# Shaping a nanobody against a Fis family transcriptional regulator

The target is a Fis family transcriptional regulator from an uncultured Shewanella species, possibly just one domain of the full protein.

Target sequence: MTKTEKKIDKNIREALTLACDEILELVPGFEWLTHQVDFKSVASTLKVSCIFATQIAQTNALYAQYDKQMSQLIQSKLANIGIHLKDIRQICFDNEEQCLAEHGGNWALRLAC

The site spans a helix bearing R13, T17, C20, D21, L24 and E25, a strand running from E31 to T34, and the more distant sequence positions E96 and W107.

Starting nanobody: QVQLQESGGGLVQPGGSLRLSCAASGDISRRYAMGWYRQAPGHQRELVAVKLPSGYTYYTESVKGRFTISRDNARKMVYLQMNSLKPEDTAVYYCNAGRLSDDITSVDSDGYWGQGTQVTVSS

Predicted starting complex, target first:
């Protein structure tokens, strides 16, 4: 990564840390989140993956509309650093149980898909 | 801020065991992926094990079945039990408190790092 790309990525991580800290307090079963980005087209390629401990926790969060609250929070933190996502589907949800079943627990493999 | 201090490294024969300890200066129970990383001379740092607040645990393939990460949140301690040690396990081992807003298996964590403890496995 170039110096500019490292700075952009750091700003993204800092914004997402603020969102993550709030989500950890509000959303049962949420564990961690991460991002992937192509620096050629940040706003359209930034993908945020929110990871739940179990399929049931993920399903319960959807039923309680925490997916919408998490997405709005993440969008707000990114907007504060000038990043406006093009599509709400750039914020994705997943869980450890399916990663284990489908990819042997290998998140690097699963997130590359 | 979290400060981390490792201990328990040393010299051991192949097939031996060591237990590494990591003492944390702050509450690590809710906000950090606690991990062990290692770096051998001339190699890049690599992940060994990570344990989430949820209890989810990941091990790199080369240590599965031989190493066990554990944590004692009341004492603010993280441990790495290393059994059946091999010469290729020789490295400086680092404790890490990684942010849950980053890839929990990344060697480039922005979290907090200890100073490292040397483990040497030699016949």
């Amino acid at each position: 990564m170039t110096k500019t790309e490292k700075k952009i990525d750091k700003n993204i991580r800092e914004a997402l840390t603020l969102a993550c800290d709030e989500i950890l307090e509000l959303v049962p079963g949420f564990e961690w989140l991460t991002h992937q980005v192509d620096f050629k087209s940040v706003a359209s390629t930034l993908k945020v993956s929110c990871i739940f401990a179990t399929q049931i926790a993920q399903t319960n969060a959807l039923y309680a509309q925490y997916d919408k609250q998490m997405s709005q929070l993440i969008q707000s933190k990114l907007a504060n650093i000038g990043i406006h996502l093009k599509d709400i589907r750039q914020i994705c949800f997943d869980n450890e149980e399916q990663c284990l079943a489908e990819h042997g627990g290998n998140w690097a493999l699963r997130l590359a898909c | 801020q979290v400060q981390l201090q490792e201990s328990g490294g040393g010299l051991v024969q192949p097939g031996g065991s060591l237990r590494l300890s990591c003492a944390a200066s702050g509450d690590i129970s809710r906000r950090y992926a606690m991990g062990w990383y290692r770096q051998a001379p001339g190699h890049q740092r690599e992940l060994v094990a990570v344990k989430l607040p949820s209890g989810y645990t990941y091990y790199t393939e080369s240590v599965k079945g031989r190493f066990t990460i554990s944590r004692d949140n009341a004492r603010k301690m993280v441990y790495l039990q290393m059994n059946s040690l091999k010469p290729e396990d020789t490295a400086v081992y680092y404790c890490n408190a990684g942010r849950l807003s980053d890839d929990i298996t990344s060697v480039d964590s922005d979290g907090y790092w200890g100073q490292g403890t040397q483990v040497t496995v030699s016949s």

Numbering is sequential along each chain, with no antibody scheme applied. At the start, the binder's CDR1 loop pairs R31 with target D21. In CDR2, L52 and S54 meet target E31, and Y56 rests on target E96. In CDR3, L100 and D102 form backbone hydrogen bonds with target L33, S101 hydrogen-bonds to target T17, I104 lies against target W32, and D110 pairs with target R13.

All structures and binding outcomes here are a computer model's predictions, not measurements. Each candidate makes changes to the running best, initially the starting nanobody.

## Contacts with the helices and the strand

The first candidate combines R31Y in CDR1 with D110Y in CDR3, and computed binding goes down sharply. The salt bridges to target D21 and R13 are both removed, and the nanobody has no reliable predicted placement. Either change could be responsible.

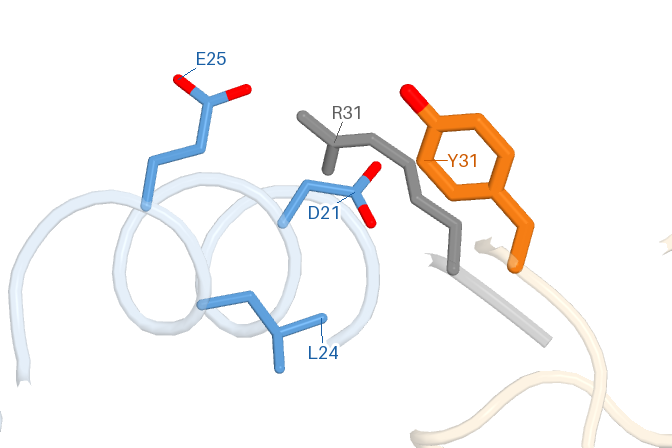
R31Y near target D21, L24 and E25, with the old side chain gray, the new one orange and target residues blue. In every panel, a dashed line is a polar contact in that particular model; the discussion ignores those that don't recur across predictions.

Pairing R31Y with I104Y in CDR3 gives higher predicted affinity. Binder Y31 trades the salt bridge for packing against target D21 and a hydrogen bond to target E25. Binder Y104 keeps the contact with target W32 and also reaches target E96, offering a ring for packing and a hydroxyl for hydrogen bonding. Elsewhere, binder R99 takes over the bridge to target D21, binder R30 meets target E25, and binder Y56 hydrogen-bonds to target E96. Both changes enter the running best.

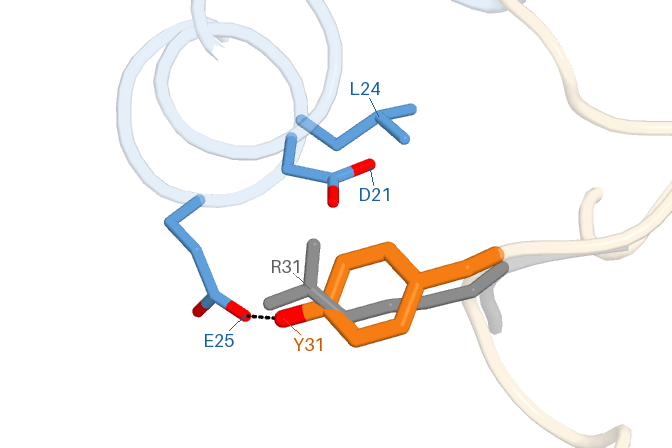
R31Y beside target D21, L24 and E25.

With Y56L in CDR2 and L100H in CDR3, the candidate ranks far lower. Leucine cannot supply the tyrosine's hydrogen bond to target E96, and histidine brings polarity to where binder L100 touches target L24 and W32. No dependable complex emerges to separate these possibilities.

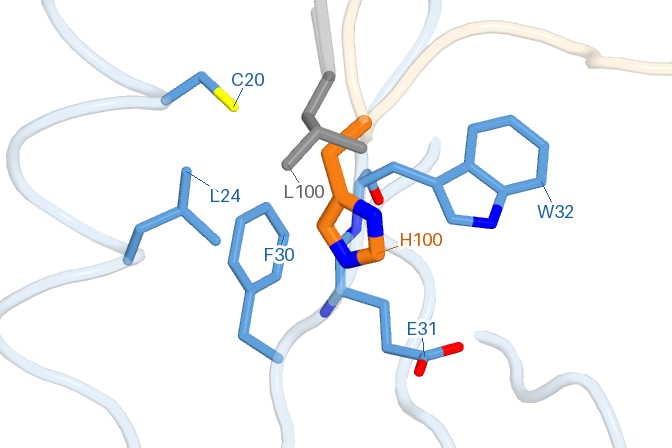
L100H overlaid on the earlier pose, near target C20, L24 and W32.

L100I alone sends computed binding steeply down. The leucine nestles against target L24 and W32 while its backbone bonds to target L33; the isoleucine variant cannot be placed with confidence. Both side chains are hydrophobic, so shape is the likely issue: branching next to the backbone may disturb the pairing with the strand.

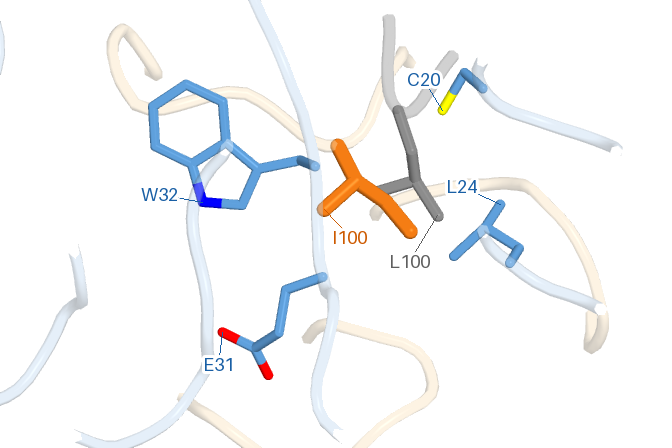
L100I overlaid on the earlier pose, near target L24 and W32.

## Around the acidic side chains

Predicted affinity is much lower for Y31D together with Y56R. The two tyrosines hydrogen-bond to target E25 and E96, respectively. Aspartate may be repelled by target D21 and E25, while arginine, though suited in charge to target E96, gives up the aromatic ring. The bound arrangement is too uncertain to tell which matters.

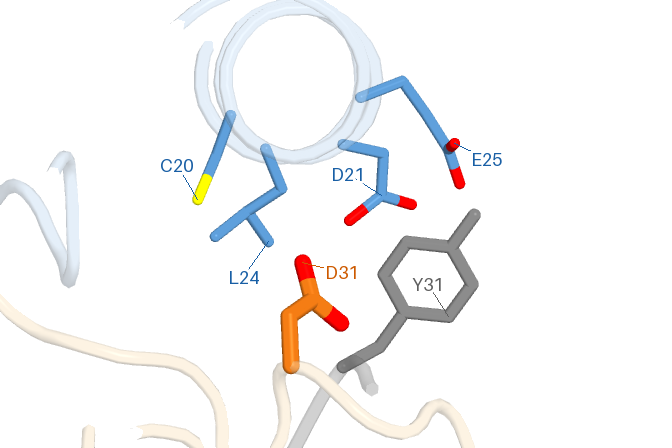
Y31D on the earlier pose, beside target D21, L24 and E25.

The CDR2 change Y58N ranks far lower. Binder Y58 has no persistent contact with the target, yet replacing it leaves no convincing complex. The contacts do not explain this result.

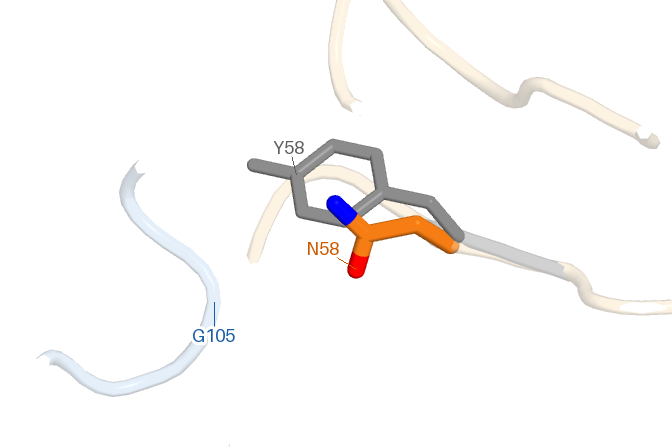
Y58N on the earlier pose, with target G105.

For R99L, early in CDR3, computed binding goes down heavily and the binder's position becomes uncertain. Leucine cannot replace the arginine's salt bridge to target D21, which suggests that positive charge is valuable beside this acidic part of the helix.

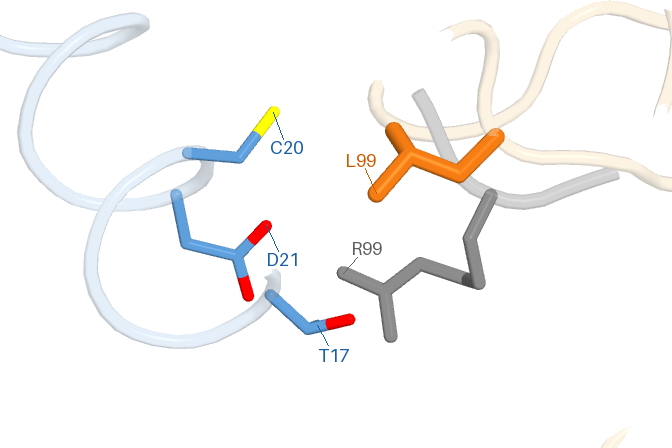
R99L superimposed on the earlier pose, near target T17, C20 and D21.

R30G in CDR1 gives much lower predicted affinity. The arginine lies against target E25 and forms a salt bridge with it. Glycine removes the side chain and can loosen the loop, and either effect may explain why no reliable placement is found.

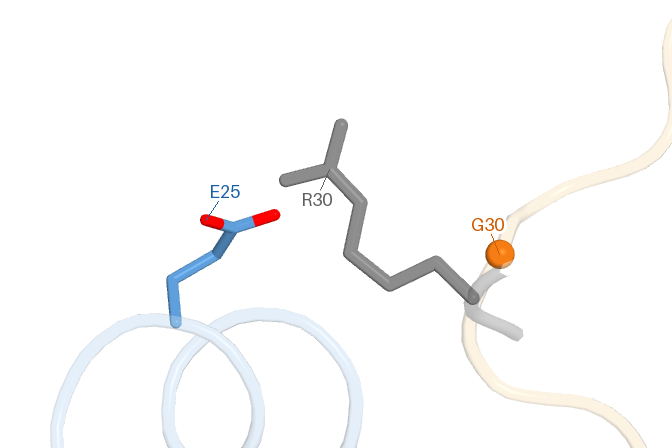
R30G superimposed on the earlier pose, with target E25.

The candidate carrying A33R in CDR1 ranks higher and becomes the running best. Neither alanine nor arginine holds a steady target contact here. Added positive charge might complement the largely acidic site, but no direct interaction accounts for the gain.

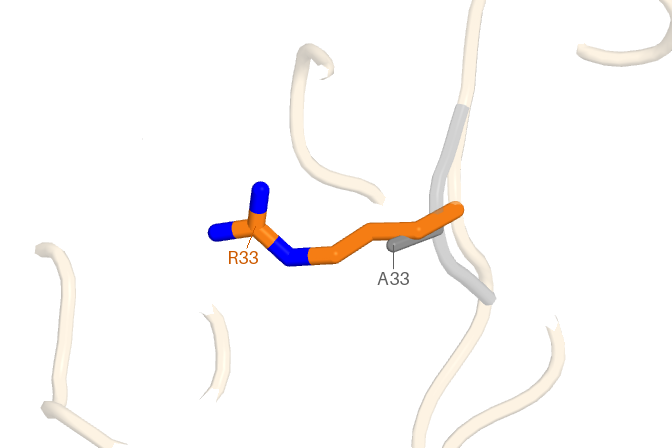
A33R, with no target residue close enough to be drawn.

## Along the strand and the neighboring helix

When L52V in CDR2 accompanies S101G in CDR3, computed binding goes far down. Valine shortens the side chain resting on target E31, and glycine removes the hydroxyl available to bond with target T17. Without a trustworthy complex, neither change can be singled out.

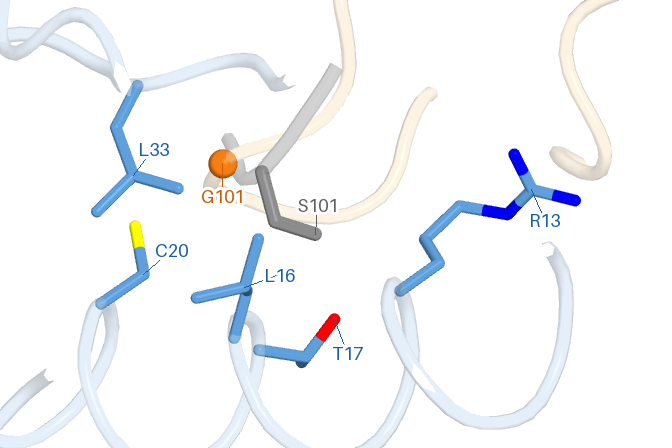
S101G laid over the earlier pose, near target T17, C20 and L33.

L100H with D103G, both in CDR3, ranks far lower. Binder H100 keeps the backbone bond to target L33 and the contact with target W32, but touches target C20 instead of L24. Binder D103 lies against target W32, whereas G103 only grazes target T34. The nanobody shifts: its R33 gains a salt bridge to target E96, while its R30 and Y31 lose their bonds to target E25. The new contacts apparently fail to compensate.

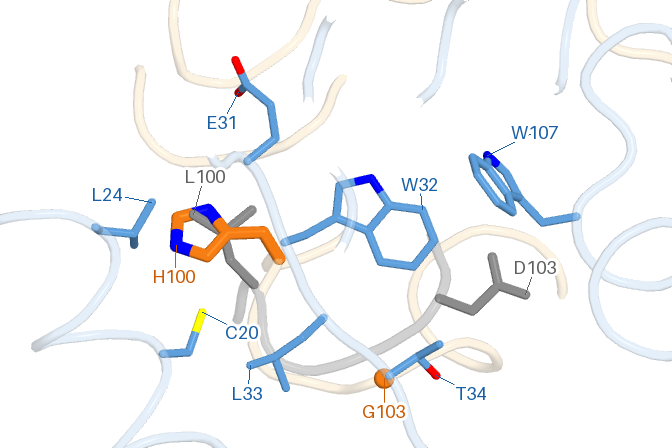
L100H and D103G with target C20, L24, W32 and T34.

With S101Y, predicted affinity is lower. The tyrosine spreads across target R13, L16, T17, L33 and T34 and hydrogen-bonds to target H35, but the serine's bond to target T17 disappears. Binder D102 replaces D110 as the partner of target R13, and binder Y56 loses its hydrogen bond to target E96. Broader packing at one position seems to come at a cost elsewhere.

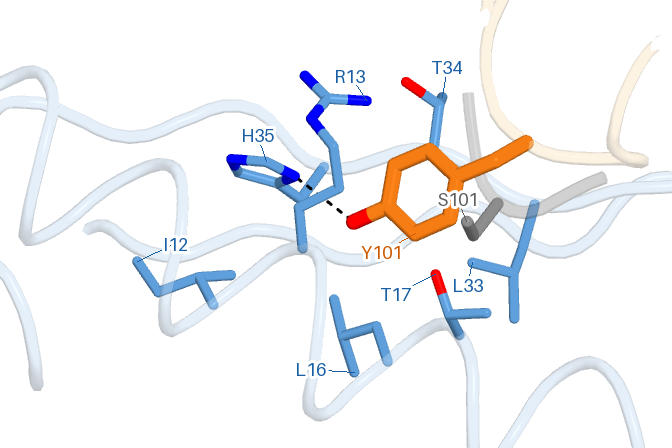
S101Y among target R13, L16, T17 and H35.

D102S leaves computed binding essentially unchanged. Serine makes the same backbone hydrogen bond to target L33 as aspartate, suggesting that the acidic side chain adds little. The running best keeps D102.

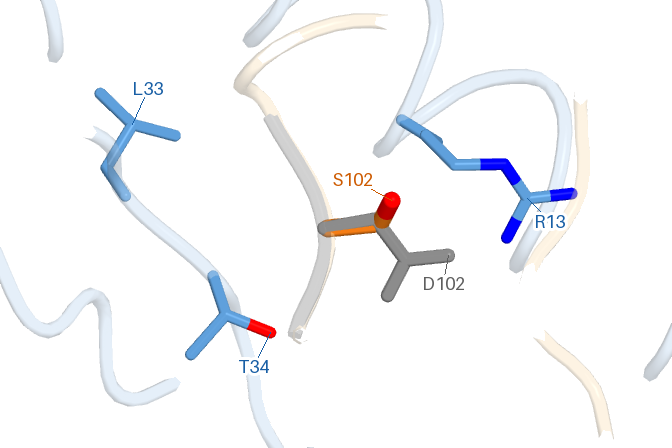
D102S near target R13, L33 and T34.

The L100Y candidate ranks about level with the running best and is not adopted. Tyrosine preserves the packing against target L24 and W32 and the backbone bond to target L33. Binder P53 gains contacts with target L24 and E31, while binder Y56 leaves target E96. There is evidently room for a ring, which fits the idea that isoleucine's difficulty is its branching.

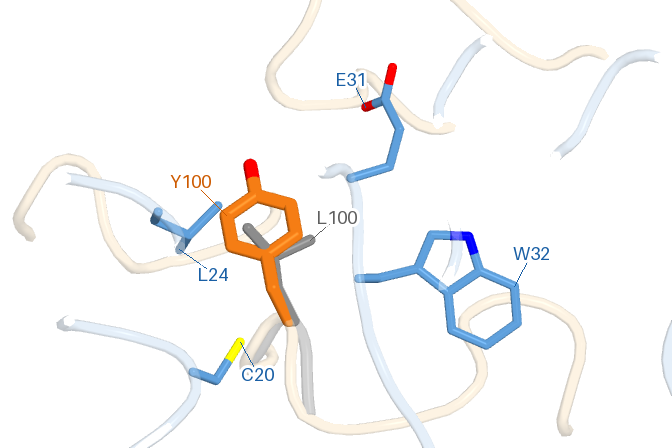
L100Y beside target C20, L24, E31 and W32.

Y31R restores the original CDR1 residue, and predicted affinity stays about the same. The tyrosine touches target D21 and L24 and hydrogen-bonds to target E25, whereas arginine merely brushes target D21. Those tyrosine contacts appear dispensable, hinting that I104Y supplies most of the earlier paired gain. The running best retains Y31.

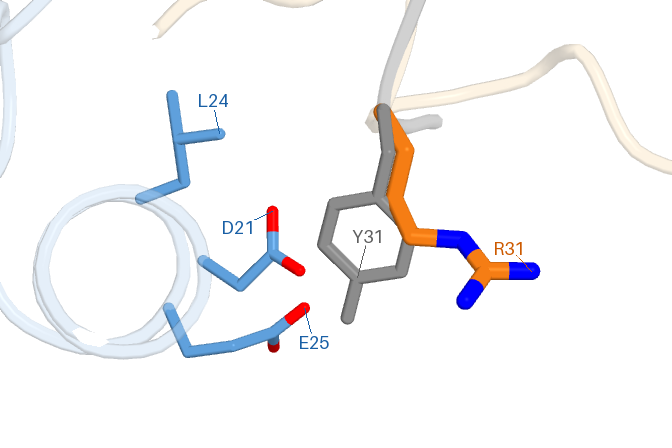
Y31R with target D21, L24 and E25.

Combining S101G and D102L drives computed binding sharply down, with no well-defined complex. The original residues bond to target T17 and the backbone of target L33, respectively. Leucine could in principle keep a backbone bond, so suspicion falls on the glycine, although that change is not isolated.

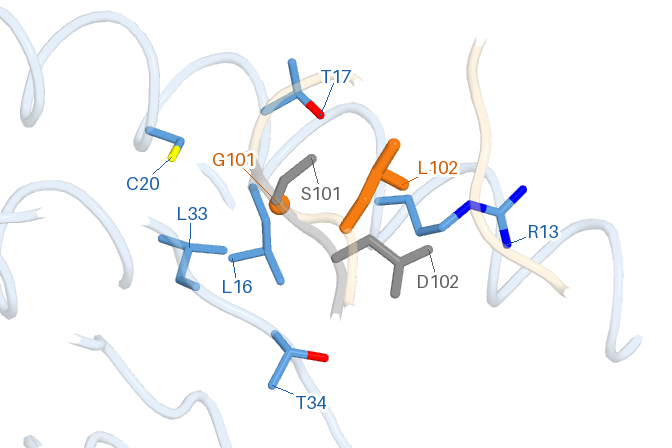
S101G and D102L on the earlier pose, near target R13, T17 and L33.

For D102F, predicted affinity is higher, and the change joins the running best. Phenylalanine retains the backbone bond to target L33 and adds packing against target R13, which also gains a salt bridge from binder D108. Aromatic rings associate well with arginine's flat, charged end, plausibly providing something aspartate and serine do not.

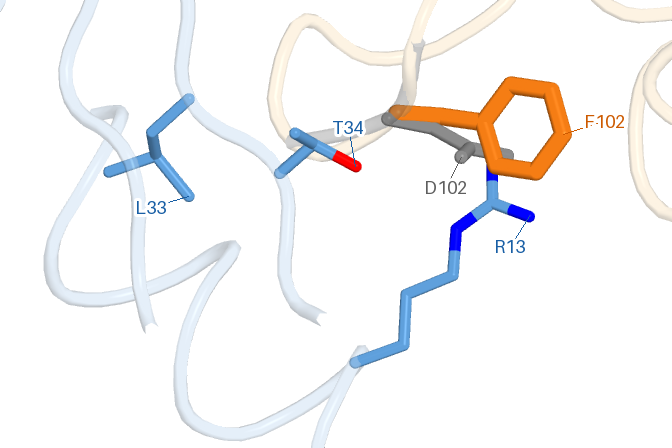
D102F beside target R13, L33 and T34.

## Polar contacts on either side of the strand

Together, Y56W and R99K rank lower. Tryptophan still rests on target E96 but loses the tyrosine's hydrogen bond. Lysine preserves both the contact with target T17 and the salt bridge to target D21. The missing hydrogen bond is the visible suspect, though lysine may also contribute.

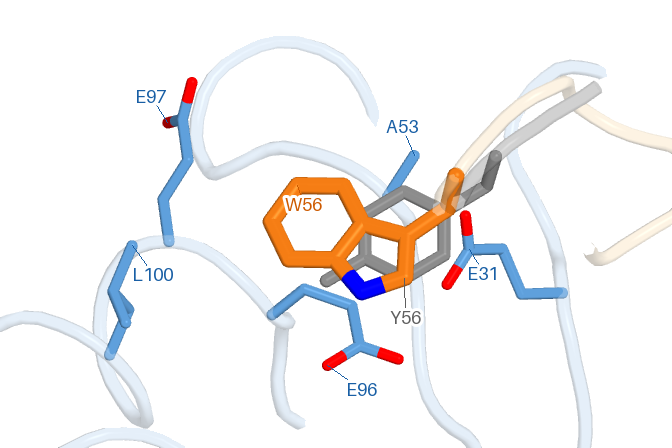
Y56W near target E31, A53, E96 and E97.

With S101Q, computed binding goes down a long way. Glutamine touches target R13, L16, T17 and L33 and, like tyrosine, exchanges the hydrogen bond to target T17 for one to target H35. Binder F102 comes away from target R13, binder D103 leaves target W32, and binder Y56 loses its bond to target E96. Both larger replacements seem to unsettle a fit that serine allows.

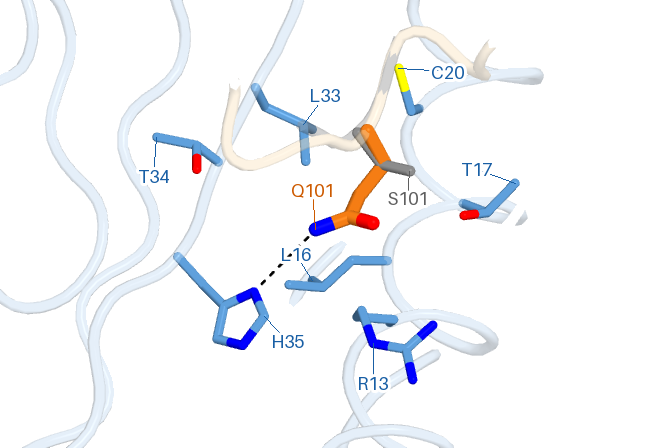
S101Q among target R13, L16, T17, L33 and H35.

## The whole interface

The best design overall carries R31Y, A33R, D102F and I104Y. Its predicted affinity is far higher than that of the starting nanobody, and its interface is modelled with confidence.

Final sequence: QVQLQESGGGLVQPGGSLRLSCAASGDISRYYRMGWYRQAPGHQRELVAVKLPSGYTYYTESVKGRFTISRDNARKMVYLQMNSLKPEDTAVYYCNAGRLSFDYTSVDSDGYWGQGTQVTVSS

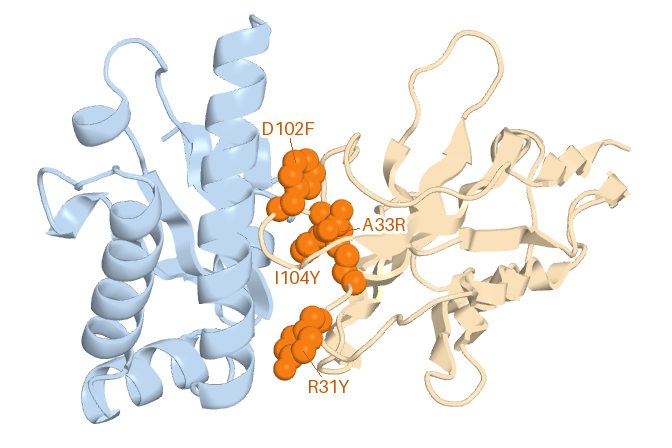
The final complex, with the target pale blue, the binder pale orange and side chains that differ from the start as orange spheres.

The predictions favor a CDR3 that pairs with the backbone of target L33 through binder positions 100 and 102. Position 100 accepts leucine or tyrosine against target L24 and W32, and position 101 does best with a small serine bonding to target T17. Aromatic side chains suit position 102, beside target R13, and probably position 104, beside target W32 and E96.

Around this core, the predictions favor complementary charges: binder R30 and R99 facing target E25 and D21, and binder D108 and D110 facing target R13. They also support keeping binder Y56 for its bond to target E96. Binder Y58 and R33 are preferred for reasons the contacts leave open, the latter despite ending up near the like-charged target R13. Binder position 31 takes tyrosine or arginine about equally well.

The changes to avoid, on these predictions, are isoleucine at binder position 100, larger side chains and probably glycine at 101, and removal of the charged side chains at 30, 99 and probably 110.